The target was large ribosomal subunit protein bL21, from the Terrabacteria group.

Target sequence: MAYAIIETGGKQLRVEPGRFYDVERLPIEPEGTIDLEQVLLVQTDSQVHVGQPYVSGAVVSGTVMEHRRGPKVIVYKMRPKKKTRRKKGHRQELTRIMINEIRLNGESLGG

Starting nanobody, numbered sequentially along the chain: QVQLVESGGGLVQTGGSLRLSCAASGRTDDIYIMGWFRQAPGKEREFVSSINWSSGGTFYANSVKGRFTISRDNAKNTVYLQMNSLKAEDTAVYYCAASRLSKRGGRYVISEFYWGQGTQVTVSS

Co-folded model of the target and the binder:
Amino acid sequence: MAYAIIETGGKQLRVEPGRFYDVERLPIEPEGTIDLEQVLLVQTDSQVHVGQPYVSGAVVSGTVMEHRRGPKVIVYKMRPKKKTRRKKGHRQELTRIMINEIRLNGESLGG
Amino acid sequence: QVQLVESGGGLVQTGGSLRLSCAASGRTDDIYIMGWFRQAPGKEREFVSSINWSSGGTFYANSVKGRFTISRDNAKNTVYLQMNSLKAEDTAVYYCAASRLSKRGGRYVISEFYWGQGTQVTVSS
Repeated sequence: MAYAIIETGGKQLRVEPGRFYDVERLPIEPEGTIDLEQVLLVQTDSQVHVGQPYVSGAVVSGTVMEHRRGPKVIVYKMRPKKKTRRKKGHRQELTRIMINEIRLNGESLGG
Repeated sequence: QVQLVESGGGLVQTGGSLRLSCAASGRTDDIYIMGWFRQAPGKEREFVSSINWSSGGTFYANSVKGRFTISRDNAKNTVYLQMNSLKAEDTAVYYCAASRLSKRGGRYVISEFYWGQGTQVTVSS
């Protein structure tokens, strides 16, 4: 029942152990493990820990599943200004990670 | 530790342009993301833009998209923010931020952000 809010690439994600999420491309092979220290908030069943800005001692642990590209840019959403022609059909590079565990001061809160 | 030094702030009129720079020093061989946040008086610090160091991918807050451009010089460990079409609402202290992706014994760690001291941008009419 624990969750955390992590900061990734200028976005915030609400994460739970056992779920997967897409983050900005990481140079890590699939099955590689990763610890994320940019933890803004940790919620347990009975307590909330709010960072200032980060929760001290909080770590979110995950495993790289795959590297993927996001959906193609939707063309008709892009046209407020004429003559700006930088193109191009770019897809954001992403890495899918499975969240294994949320730890606080060495104690696992889930996973 | 990573040390971050911002420069390029100043006073500019509405519609004008400024270019901010941020040089990273110290432990810079494994930078993951560098970028910019800003904080106006009495408001919370907010995200502006970032660049993924390995992929070159860029990301922008909706409020600056189309007006600001982030870029980098990997050789100098420096990120730039070109700010065009400036508005009064862009007045703030701009902070450079960086995180590292380090490797220890086969485990990867994404660090918390390291922060610069900030550079003031003031947009007047």

All structures and binding effects described here were computed, and none were measured.

The first candidate, R107->Y/F113->Y, improved predicted affinity over the starting design. In the binder's CDR3 loop, position 107 traded a salt bridge with target D35 for ring contact with T33 and D35. Binder Y113 kept the old phenylalanine's contact with target Q38 but lost E7 and Y54. These contacts did not readily explain the gain. The candidate became the reference, the design on which further replacements were made.

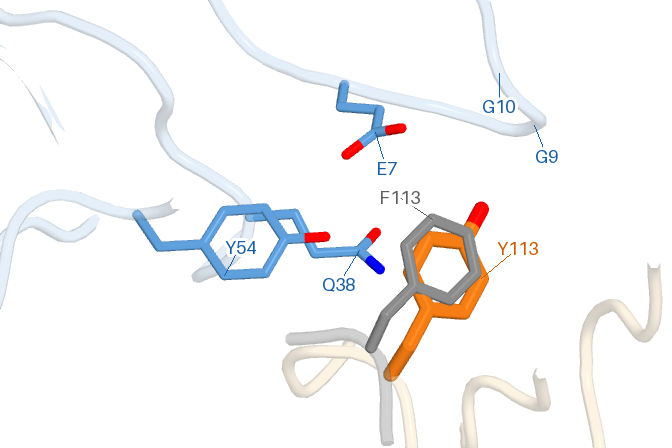
F113->Y near target E7, Q38 and Y54, with the old side chain gray, the new one orange and target residues blue. Only one of the repeated predictions is pictured each time, with dashes for its possible hydrogen bonds; only those that persist from model to model count as bonds in the text.

V109->M/S111->T rendered the binder far less potent in the prediction, and was dropped. In CDR3, V109 had rested against target E37, while S111 only grazed E37 and Q38. Both replacements added bulk, but no reliable complex emerged to show whether crowding was the problem.

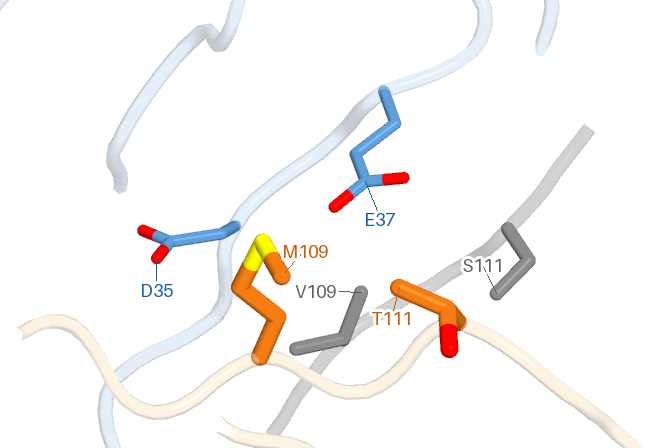
V109->M/S111->T beside target D35 and E37.

Judged against the reference, I110->L/E112->Q conferred improved predicted binding and was adopted. Binder L110 preserved the strand-like backbone hydrogen bonds to target D35 and E37. Q112 still touched target Y54 and added a hydrogen bond to the E37 backbone. Removing a negative charge beside this acidic stretch plausibly helped, though neither replacement was tested alone.

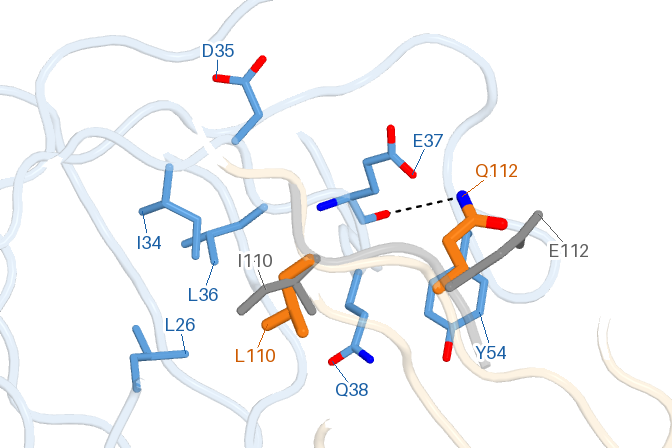
I110->L/E112->Q along target D35, L36, E37 and Y54.

With Y32->N/Y107->F, predicted affinity fell far below the reference, leaving no dependable pose. Y32, in CDR1, had hydrogen-bonded to the target's E24 backbone and leaned on L26, a reach asparagine would struggle to match. Binder 107 lost only a hydroxyl, but either change could have contributed.

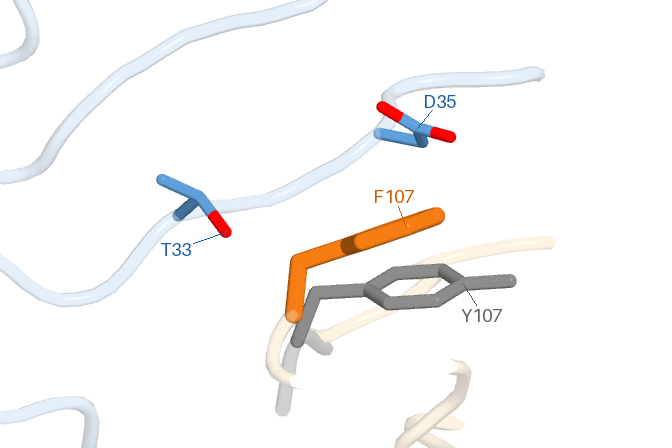
Y107->F next to target T33 and D35.

I33->A/L101->I/L110->S made the binder much less potent by computation, and its placement became uncertain. I33 in CDR1 had only brushed target E24, but L101 in CDR3 had covered P27, I28 and I34, and L110 had met L36. Stripping hydrophobic bulk from binder 33 and 110 may have weakened the fit.

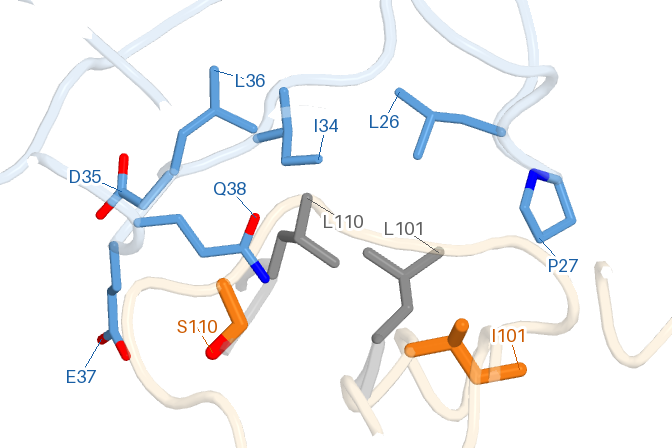
L101->I/L110->S overlaid on the earlier pose, near target P27, I34 and L36.

Against the reference, N52->D/L110->I/S111->A conferred sharply diminished predicted binding, with no trustworthy complex. N52 in CDR2 had hydrogen-bonded to the target's R25 backbone, and S111 had made a backbone hydrogen bond with Q38. Isoleucine had already served at binder 110, so suspicion fell more on the other replacements, including a new negative charge near target E24.

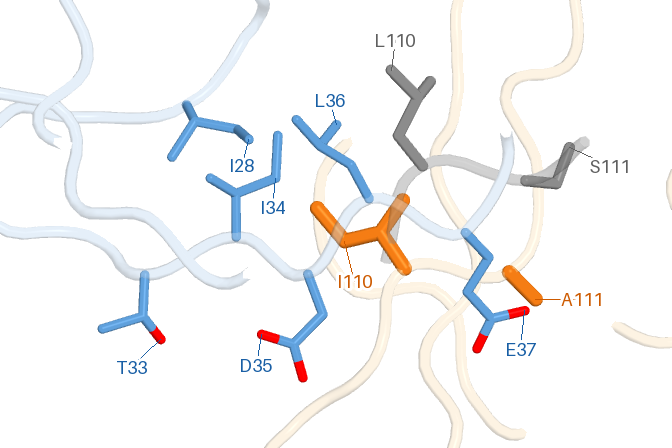
L110->I/S111->A beside target I34, D35, L36 and E37.

The status of Y113->T was diminished predicted affinity. The binder's tyrosine had lain against target E7 and Q38, whereas threonine hydrogen-bonded to E7, Q38 and Y54. Meanwhile, binder S111 lost its bond to Q38. The new polar contacts apparently did not make up for that loss and the smaller side chain, so tyrosine stayed.

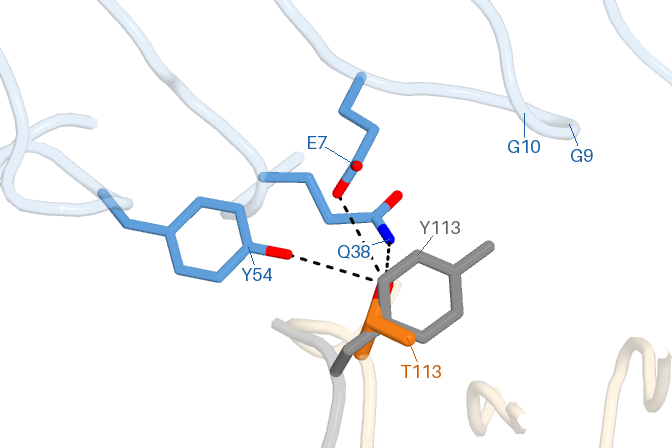
Y113->T among target E7, Q38 and Y54.

Y32->E/L110->R left the binder far less potent in the model, without a credible pose. Glutamate put a negative charge where binder Y32 had bonded to the backbone of acidic target E24. Arginine brought a positive one to where L110 had touched hydrophobic L36. Either mismatch could have been costly.

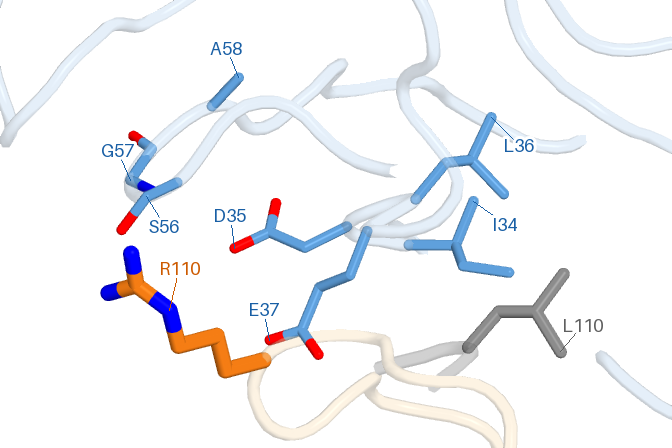
L110->R overlaid on the earlier pose, near target I34, L36 and E37.

Judged against the reference, S99->N conferred essentially no change in predicted binding. Both side chains at this CDR3 position merely skimmed target Q38, and binder S111 lost its hydrogen bond to that residue with little apparent cost. Serine was kept.

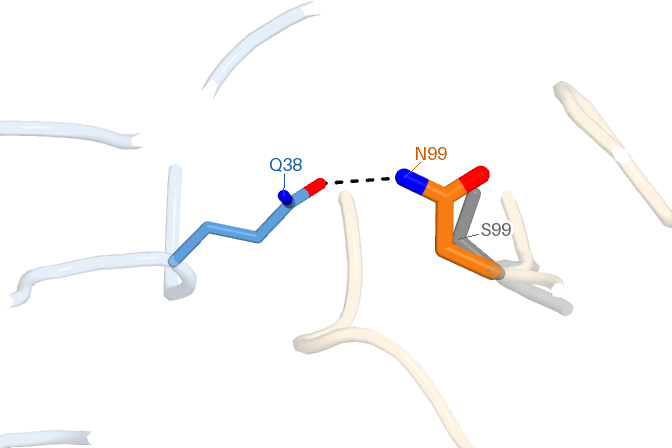
S99->N near target Q38.

For V109->G/S111->Y/Y113->H, predicted affinity dropped steeply and the complex could not be placed reliably. Glycine removed the binder side chain that had met target E37, tyrosine added bulk beside Q38, and histidine shrank the ring facing E7. Together they may have unsettled the CDR3 strand.

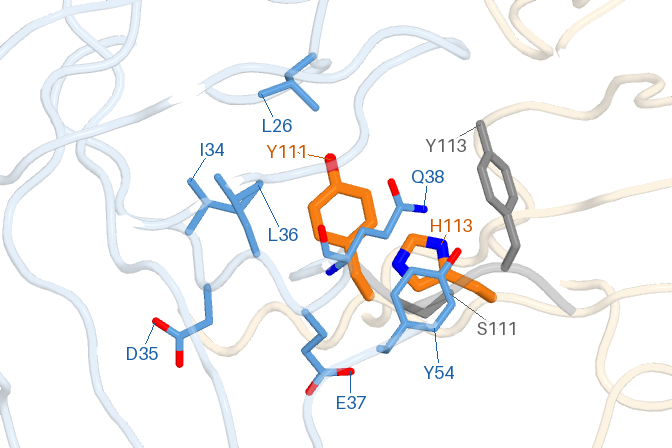
S111->Y/Y113->H overlaid on the earlier pose, near target E37, Q38 and Y54.

Y108->L rendered the binder far less potent in the prediction. In CDR3, Y108 had covered target I28 and I34 while its backbone paired with T33 and D35. Leucine kept only I28 and the D35 pairing, and binder L101 lost touch with I28. The broad ring seemed to support both the hydrophobic cluster and the strand pairing.

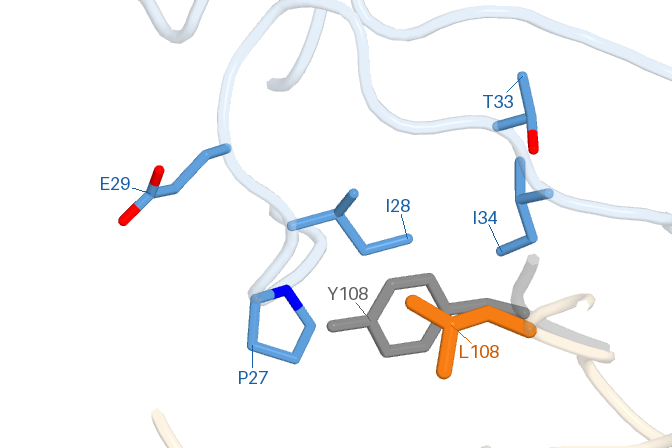
Y108->L against target I28, T33 and I34.

Compared with the reference, L101->V conferred improved predicted binding and was carried forward. The shorter binder side chain still touched target P27 and I28 but no longer reached I34, while binder Y32 gained contact with E24. A more compact residue may have let the neighboring loops settle closer.

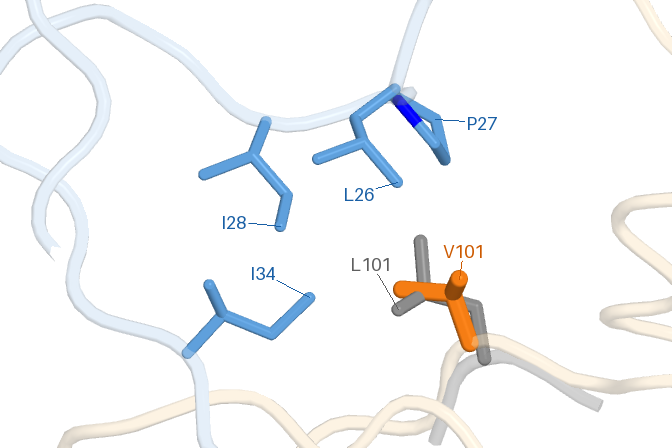
L101->V beside target P27, I28 and I34.

After Y32->K/Y108->W/L110->F, predicted affinity stood far below the reference, with no convincing pose. Lysine removed the binder ring that had lain against target E24 and L26. The other replacements enlarged binder residues that both touched target I34, possibly overfilling that patch.

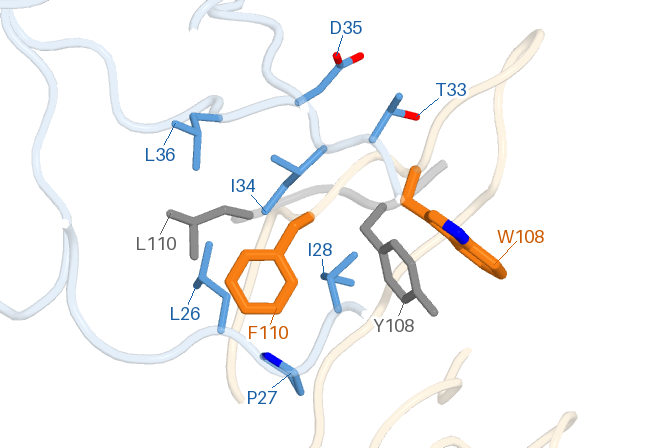
Y108->W/L110->F around target I28, I34 and L36.

S55->A/S111->T/Y113->D made the binder much less potent by computation. A55 in CDR2 kept contact with target E93 and added R25, and T111 preserved the backbone hydrogen bond with Q38. Binder D113 also bonded to Q38, but gave up tyrosine's bond to the G9 backbone and sat close to negatively charged E7. Repulsion was a likely contributor.

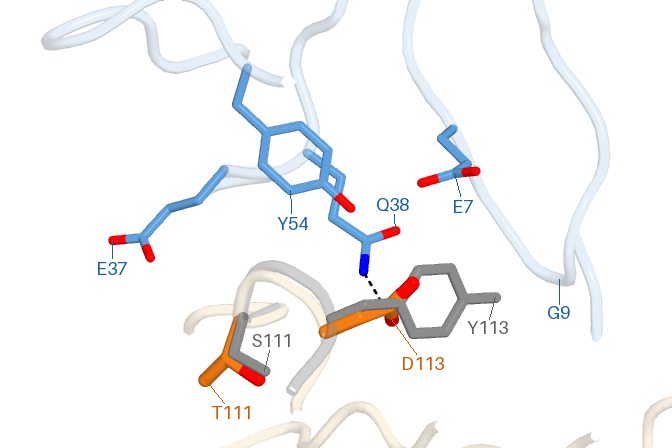
S111->T/Y113->D near target E7, G9 and Q38.

Judged against the reference, S111->D conferred greatly diminished predicted binding, and no pose could be trusted. The binder's serine had made a backbone hydrogen bond with target Q38. Aspartate may have been too bulky there, or repelled by nearby target E37.

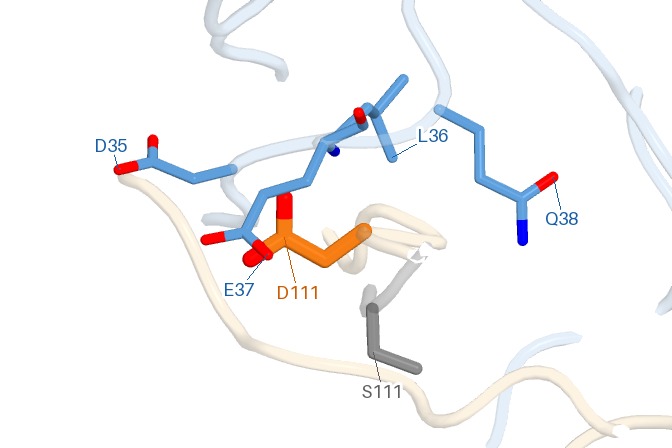
S111->D overlaid on the earlier pose, beside target E37 and Q38.

With Y107->R/Q112->P/Y113->K, predicted affinity was about retained, and the reference stayed. Binder R107 formed a salt bridge with target D35 and a hydrogen bond with S61, while K113 paired with E7 and bonded to Q38. P112 still touched target E37 and Y54 but lost glutamine's hydrogen bond to the E37 backbone. Gains and losses may have cancelled.

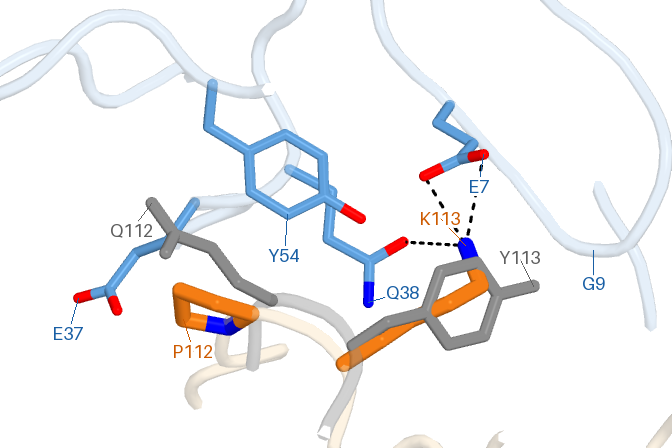
Q112->P/Y113->K near target E7, E37, Q38 and Y54.

Y32->D/S55->A rendered the binder far less potent in the model and left its position unresolved. Binder S55 had touched target E93, a contact alanine had managed before. The likelier trouble was exchanging the Y32 ring for a short acid beside target E24, though the effects were not separated.

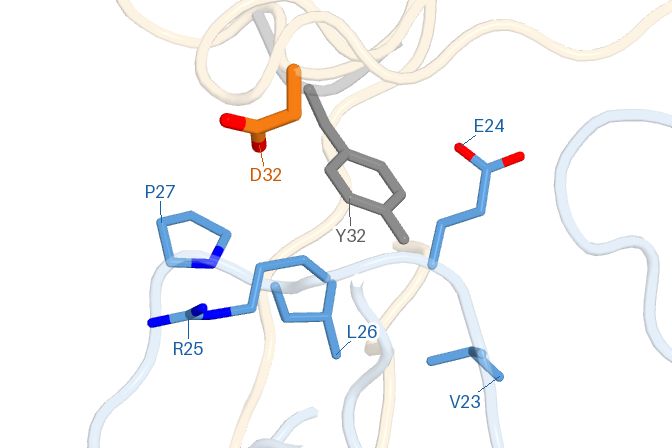
Y32->D overlaid on the earlier pose, near target E24, R25 and L26.

Relative to the reference, I33->G conferred much weaker predicted binding, with no reliable complex. Binder I33 had by now come to rest against target E24. Glycine removed that contact and may also have loosened CDR1, which held the neighboring Y32.

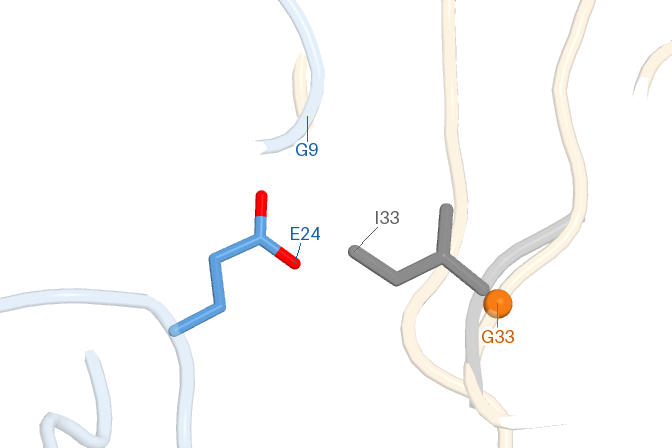
I33->G near target G9 and E24.

The status of S50->R/F59->S/Y113->R was improved predicted affinity, and the candidate was adopted. In CDR2, S50 had made no lasting contact, but R50 formed a salt bridge with target E24 and a hydrogen bond to the G9 backbone. S59 gave up phenylalanine's contacts with target E24 and Q92, perhaps making room. Binder R113 traded contacts with G9 and Q38 for a salt bridge with E7, and binder Y32 extended its contacts to R25 and P27. Charge pairing plausibly helped, but the credit could not be divided.

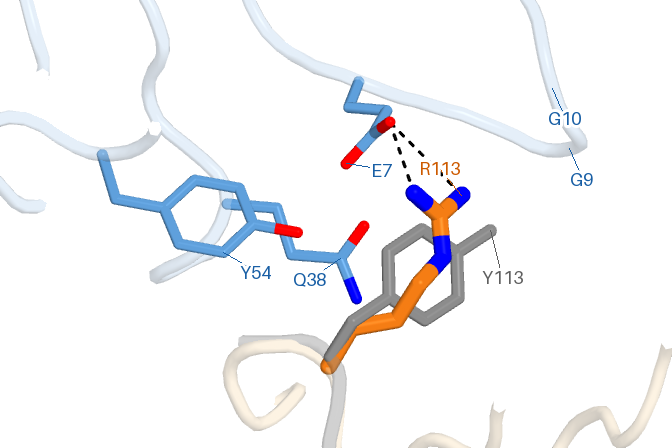
Y113->R among target E7, G9, Q38 and Y54.

That candidate was the best overall, with a confidently modelled interface and far better predicted binding than the start. It carried S50->R/F59->S/L101->V/R107->Y/I110->L/E112->Q/F113->R.

Final sequence: QVQLVESGGGLVQTGGSLRLSCAASGRTDDIYIMGWFRQAPGKEREFVSRINWSSGGTSYANSVKGRFTISRDNAKNTVYLQMNSLKAEDTAVYYCAASRVSKRGGYYVLSQRYWGQGTQVTVSS

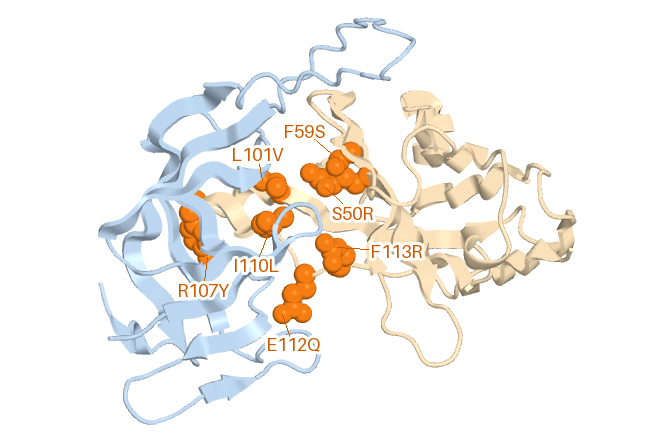
The final complex, with the target pale blue, the binder pale orange and side chains differing from the start as orange spheres.

The predictions favored a CDR3 strand paired with the target backbone from T33 to Q38. On the binder, they favored tyrosine at 108 over target I28 and I34, leucine or isoleucine at 110 against L36, and compact valine at 101 against P27 and I28. Valine at 109, small serine at 111 and neutral glutamine at 112 completed the strand, while 107 accepted tyrosine or arginine.

Around the target's E24 to P27 stretch, the favored binder residues were Y32, I33 and hydrogen-bonding N52. Every candidate that replaced Y32 fared far worse in the predictions, though always alongside other changes. Arginines at binder 50 and 113, introduced together with S59, complemented target E24 and E7.

The clearest things to avoid, each computed to weaken binding on its own, were leucine at binder 108, glycine at 33, aspartate at 111 and threonine at 113. More broadly, the predictions argued against adding acidic side chains near the target's E7, E24 and E37.